What makes a minibinder better against L-dopachrome isomerase from Clytia hemisphaerica?

Start with the tryptophan. This target, L-dopachrome isomerase from the jellyfish Clytia hemisphaerica, has only one, and it sits in the designed binding site, on a helix close to the end of the chain. Around it are a phenylalanine, several lysines and, further along, a loop rich in proline. The binder is a 67-residue minibinder that meets this surface with two helices. Everything below, structures and outcomes alike, is a computed estimate; nothing has been measured in a lab.

Target sequence: MPHLRIHTNLTKDLFTEEFIKNVTQKLATVFSLPPFAVLFSLSANETFYYVDSFDPAAFIVLGNLADAPDEEQNQQCAEIIFEAMKEVGVPQNRIDIAFNLYPKTCVAMDGKVFSKWKRYQQS
Starting binder sequence: HLSPAQKREKKELYELALRLVPEFEAKIAELEAADPEDEVEYEKAHDHALMVVLFSRRYIASYEASQ

That tryptophan is W117, with F114 and K118 beside it on the helix. In the starting model, binder helix 2 covers this patch with L50 and L54, while D47 and E43 pair with target K104 and R58 pairs with target D110. Binder helix 1 lays L13, L16 and L20 along the target's P34, P35 and F36. Each trial makes its changes on the running best, which at first is the starting design.

The first trial makes four changes: Q6->Y, L20->Y, D47->Y and R58->N. The result is predicted to bind far worse, so the starting design stays the running best. Before the changes, L20 rests on target P34, D47 pairs with K104 and R58 pairs with D110. Afterwards the model can't place the binder reliably, so there are no new contacts worth reading. Two of the changes remove charges that had partners, which may contribute, but the four can't be separated.

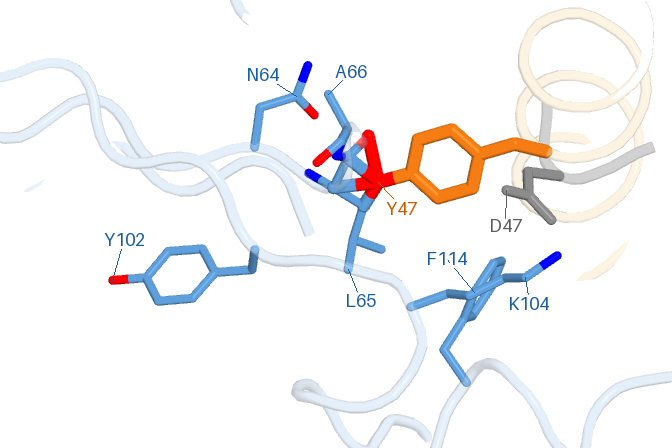
Close-up of the D47->Y change, with the old side chain in gray, the new one in orange and target residues N64, L65, A66, Y102, K104 and F114 in blue. The close-ups each come from a single predicted structure, whose polar contacts are dashed; the description keeps to bonds found in a majority of the models.

Next come L13->E, L20->F, L50->F and Y59->R. This version scores below the running best and is dropped. E13 keeps F36 but loses P35, and F20 and R59 hold the contacts their predecessors had. F50 still meets F114 but trades W117 and Y120 for K118 and Q121. New charge pairs to K118 appear from E43 and D47, yet they don't rescue the prediction. One plausible cost is placing a charged glutamate against an aromatic ring at position 13.

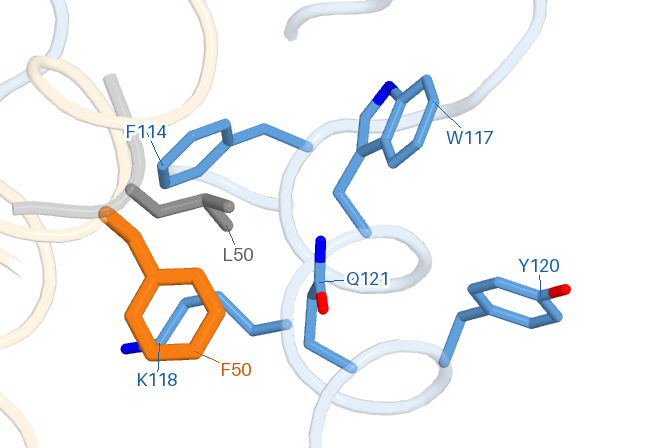
Close-up of the L50->F change, with target residues F114, W117, K118, Y120 and Q121.

In the third trial the changes are D47->Y, L54->R and R58->H. Predicted affinity is lower, and the running best is unchanged. Y47 still touches L65, K104 and F114 and gains a hydrogen bond to D67, but it can't form a salt bridge with K104. R54 takes up a salt bridge with D110 and still lies on W117, while H58 has no lasting contact where R58 had paired with D110. The new arginine may simply replace one charge pair with another while giving up a greasy contact at M109.

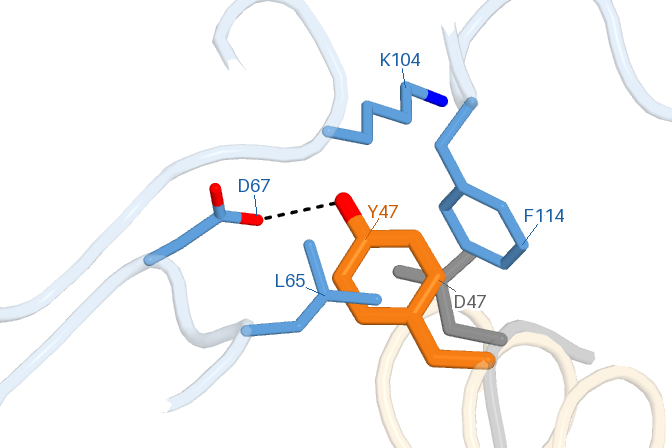
Close-up of the D47->Y change, with target residues L65, D67, K104 and F114.

Trial four changes H48->N and V53->N, both on helix 2. It comes out ahead in the prediction and becomes the running best. H48 had hydrogen-bonded to the backbone of S32; N48, smaller but still polar, reaches the backbone of both F31 and S32. N53 has only a slight touch on Y120, where V53 had rested against it, and E25 and L50 lose Y120 too. The extra backbone hydrogen bond is a reasonable explanation, though the two changes arrived together.

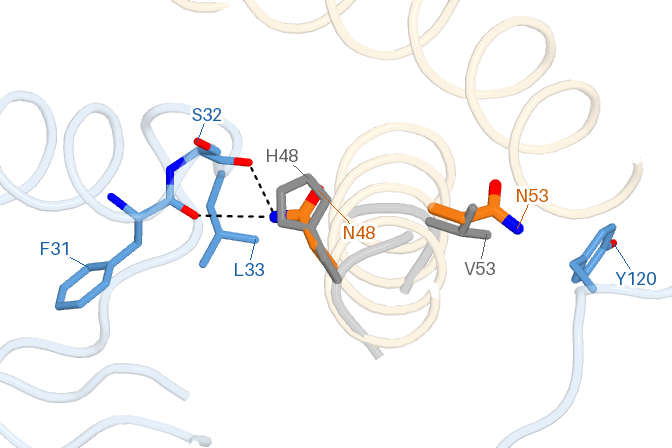
Close-up of the H48->N and V53->N changes, with target residues F31, S32, L33 and Y120.

The fifth trial brings Y42->H, F55->H and Y59->M. Again the binder is predicted to bind better, and all three changes are carried forward. Position 42 has no steady target contact before or after. M59 keeps the contact with F36 that Y59 had. H55 stays against F36 and A37, gives up M109, and its side chain gains a hydrogen bond to the backbone of A37. A side chain that is both aromatic and polar may suit this spot, but the trial doesn't isolate it.

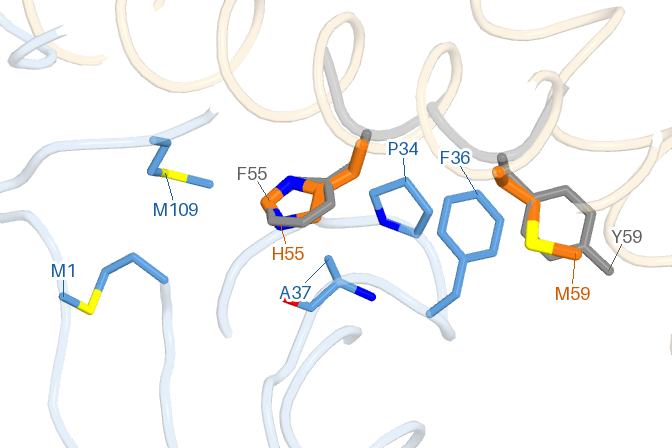
Close-up of the F55->H and Y59->M changes, with target residues M1, P34, F36, A37 and M109.

Now A17->S and N48->Y. The outcome is a large drop in predicted affinity, and the running best stays put. S17 has only a faint touch on F36, where A17 had sat against it. Y48 keeps a hydrogen bond to the backbone of S32 and adds contact with S32 and L33, but loses the one to F31. Tyrosine is much larger than asparagine and may fit poorly here; the serine could matter as well.

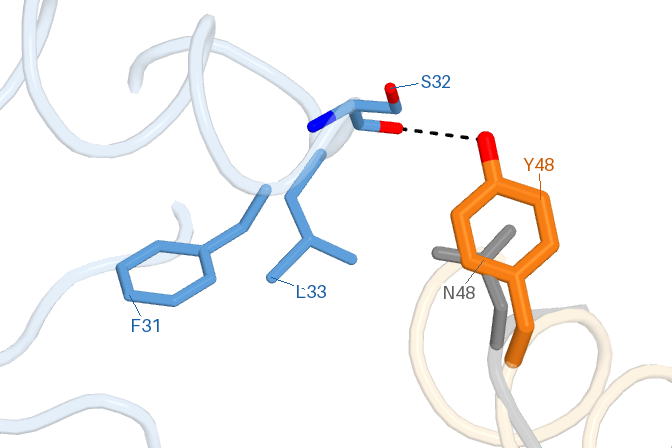
Close-up of the N48->Y change, with target residues F31, S32 and L33.

Trial seven pairs L20->I with L50->F, and it is predicted to bind worse, so neither change is kept. I20 rests on P34 just as L20 did. F50 holds F114 and W117 and adds Q121, yet nearby D47 loses F114 and L54 loses W117. The bulkier ring may be disturbing its neighbours, which would make its own extra contact a poor bargain.

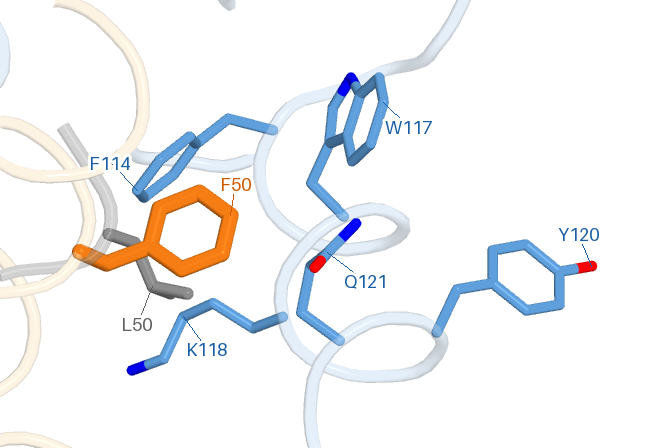
Close-up of the L50->F change, with target residues F114, W117, K118, Y120 and Q121.

With L16->V and H46->D, the design falls behind in the prediction and the running best stands. V16 is shorter than leucine and loses P35, keeping only a light touch on F36. D46 gains a salt bridge with target R119, where H46 had just brushed K118. So a new charge pair isn't enough here, perhaps because the shorter side chain at 16 gives up greasy contact.

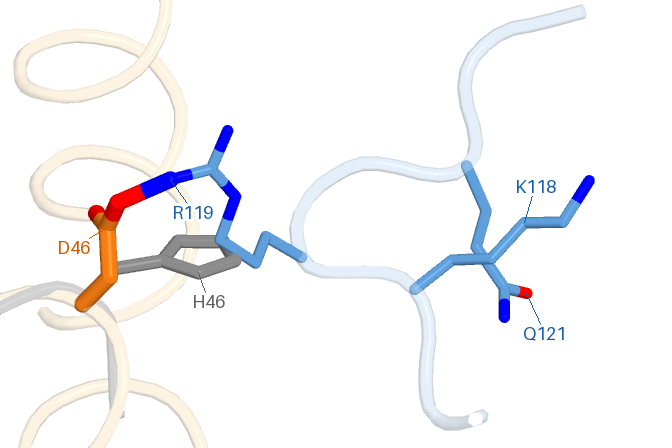
Close-up of the H46->D change, with target residues K118, R119 and Q121.

Trial nine makes four changes: E32->D, E43->D, L50->I and N53->V. The new version scores above the running best and replaces it. D43 keeps its salt bridge with K104 and adds one with K118, despite the like charge of D67 close by. I50 still covers F114 and W117 and now reaches K118. D32 makes a slight contact with Q121 and Q122, while V53, which restores the starting residue, has no steady contact. Extra pairing between acids and lysines may help, but credit is shared among the four.

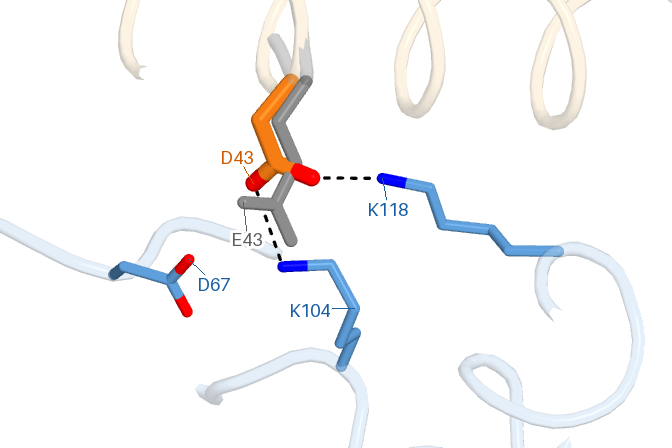
Close-up of the E43->D change, with target residues D67, K104 and K118.

S56->Y and M59->I are the changes in trial ten. Together they are predicted to destabilize the complex, and they are not adopted. Y56 makes fuller contact with P34 and F36 than S56 did, and I59 still meets F36. Over on helix 1, however, E9 loses its salt bridge with K21, L16 loses P35 and L20 loses P34. A large tyrosine may be pushing the helix off its place, although the isoleucine can't be excluded.

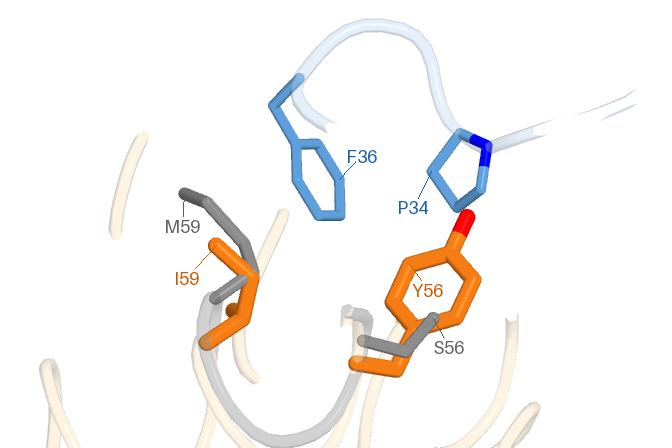
Close-up of the S56->Y and M59->I changes, with target residues P34 and F36.

Trial eleven tests A17->Q, I28->M and A33->V. Predicted affinity is far lower, and the running best remains. Q17 still lies on F36, and neither M28 nor V33 has a steady target contact. The same three helix 1 contacts vanish: E9 with K21, L16 with P35 and L20 with P34. Glutamine is larger and more polar than alanine, so it may be holding the helix away from the target.

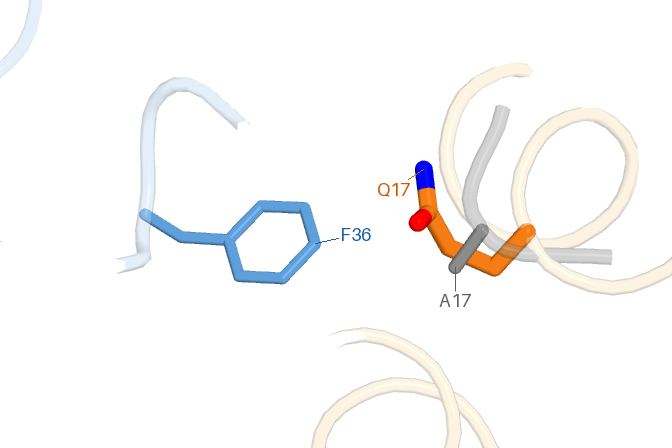
Close-up of the A17->Q change, with target residue F36.

For trial twelve the changes are L54->G and H55->L. The pair is predicted to bind far worse and is rejected. L54 had covered M109, F114 and W117; G54, with no side chain to offer, leaves only a trace of contact with W117. L55 touches A37 and M109 but loses F36 and the hydrogen bonds H55 made to the backbone of M1 and A37. Losing greasy cover and polar contacts together would fit such a large fall.

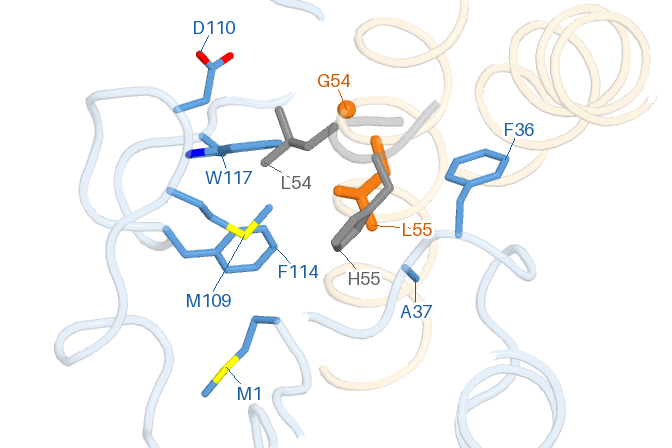
Close-up of the L54->G and H55->L changes, with target residues M1, F36, A37, M109, D110, F114 and W117.

The next set is L13->I, A29->Q, H46->A and R57->Q. It comes out behind in the prediction, leaving the running best in place. I13 contacts F36 as L13 did, and positions 29 and 57 have no steady target contact either way. The visible loss is at 46, where the small alanine hardly reaches K118. That may be part of the answer, but the contacts don't settle it.

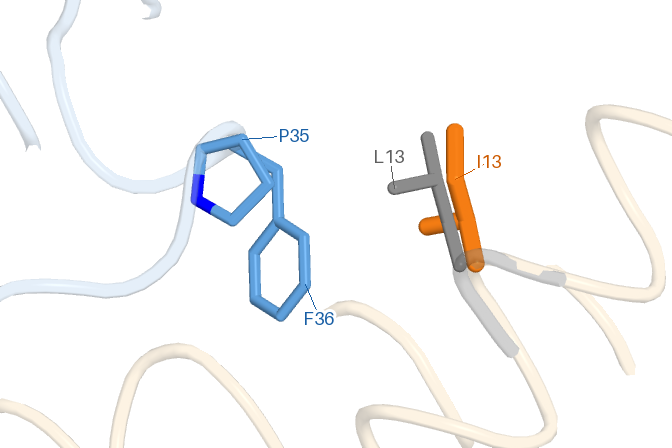
Close-up of the L13->I change, with target residues P35 and F36.

Trial fourteen makes L16->M and D32->F. Predicted affinity is essentially unchanged, so the running best is kept. M16 rests on P35 exactly as L16 did, which fits two greasy side chains of similar size. F32 swaps a slight touch on Q121 and Q122 for an equally slight one on K118 and R119, and nearby L54 loses F114.

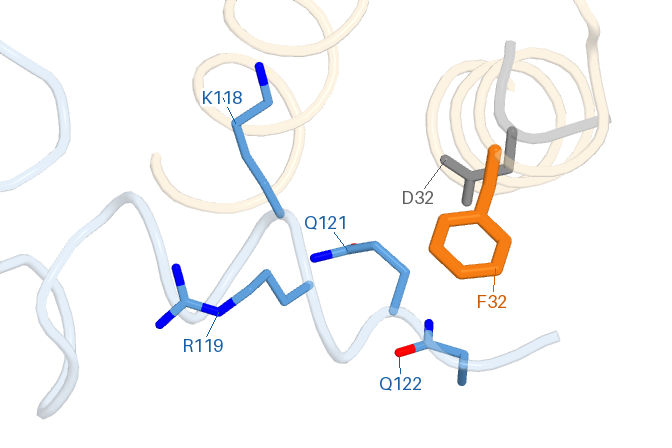
Close-up of the D32->F change, with target residues K118, R119, Q121 and Q122.

A17->L, A33->V, L54->R and R58->K make up trial fifteen. The combination scores far below the running best and goes no further. K58 preserves the salt bridge with D110, and R54 adds another to the same residue, but R54 gives up M109 and F114. L17 stays on F36, while L16 and L20 lose their prolines. Swapping greasy cover for charge at 54 is a likely cost, and the bulk at 17 may be another.

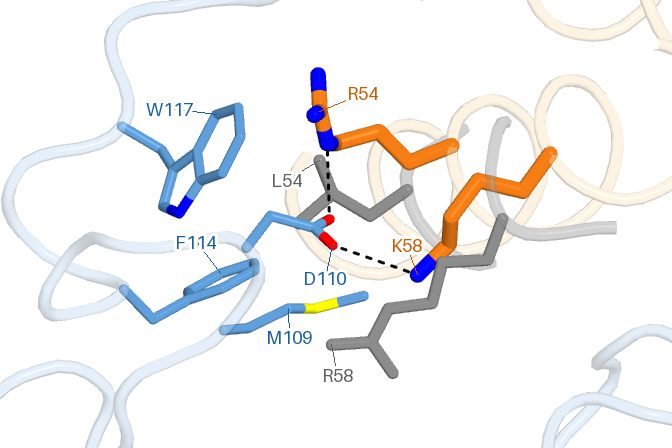
Close-up of the L54->R and R58->K changes, with target residues M109, D110, F114 and W117.

Trial sixteen consists of E9->I, L13->K, D32->S and L54->I. It is predicted to bind worse, and the running best holds. I54 keeps all three of L54's contacts, M109, F114 and W117, and K13 still lies on F36. The clear loss is at position 9, where isoleucine has no charge to pair with target K21. That may explain the drop, though the lysine at 13 could also contribute.

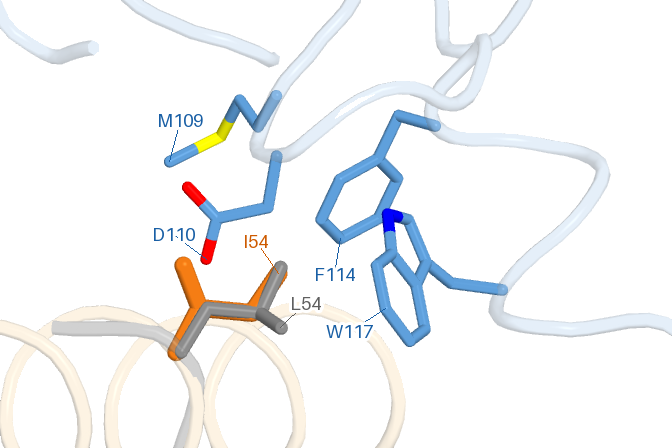
Close-up of the L54->I change, with target residues M109, D110, F114 and W117.

That was the last trial, so the overall best is the version from trial nine. It is predicted to bind far better than the starting design, and its modelled interface is a confident one. It differs from the start by E32->D, Y42->H, E43->D, H48->N, L50->I, F55->H and Y59->M.

Final binder sequence: HLSPAQKREKKELYELALRLVPEFEAKIAELDAADPEDEVEHDKAHDNAIMVVLHSRRMIASYEASQ

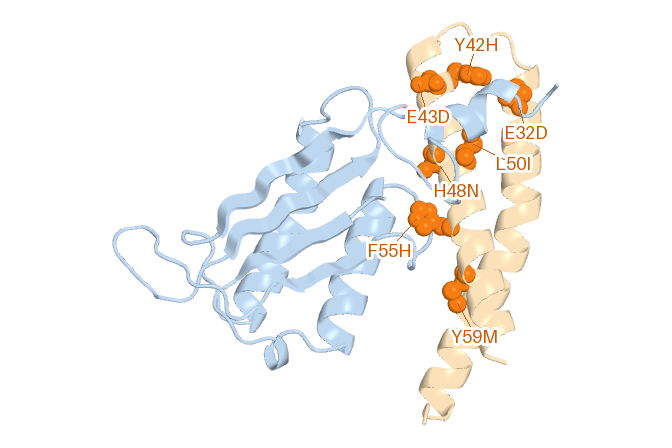
The whole final complex, with the target in pale blue, the binder in pale orange and the side chains that differ from the start as orange spheres.

So what does this target want? Around W117, F114 and M109, the predictions favor greasy, mid-sized side chains at binder positions 50 and 54. Isoleucine at 50 is in the best design, while both trials with phenylalanine there fell behind. At 54, arginine and glycine appeared only in losing sets; isoleucine kept the contacts, so its losing set says little against it.

Near K104 and K118, the predictions favor acids at 43 and 47, even with the target's own D67 close by. Tyrosine at 47 lost both times, always with other changes. At 58, arginine pairs with D110, and no set replacing it did well, even when lysine kept the pairing.

Along the loop, small or medium polar side chains that can hydrogen-bond to the target's backbone look best: asparagine at 48, facing F31 and S32, and histidine at 55, facing M1 and A37. On helix 1, keep leucine at 20 and leucine or methionine at 16 against the prolines, leucine at 13 against F36, and glutamate at 9 for K21. Keep alanine at 17, because serine, glutamine and leucine all sat in sets that fell far behind.

What to avoid, then, is bulk where the helices sit close to the target, and charge gained at the expense of greasy cover. Most of these changes were tried in groups, so treat each position's lesson as a strong hint rather than proof.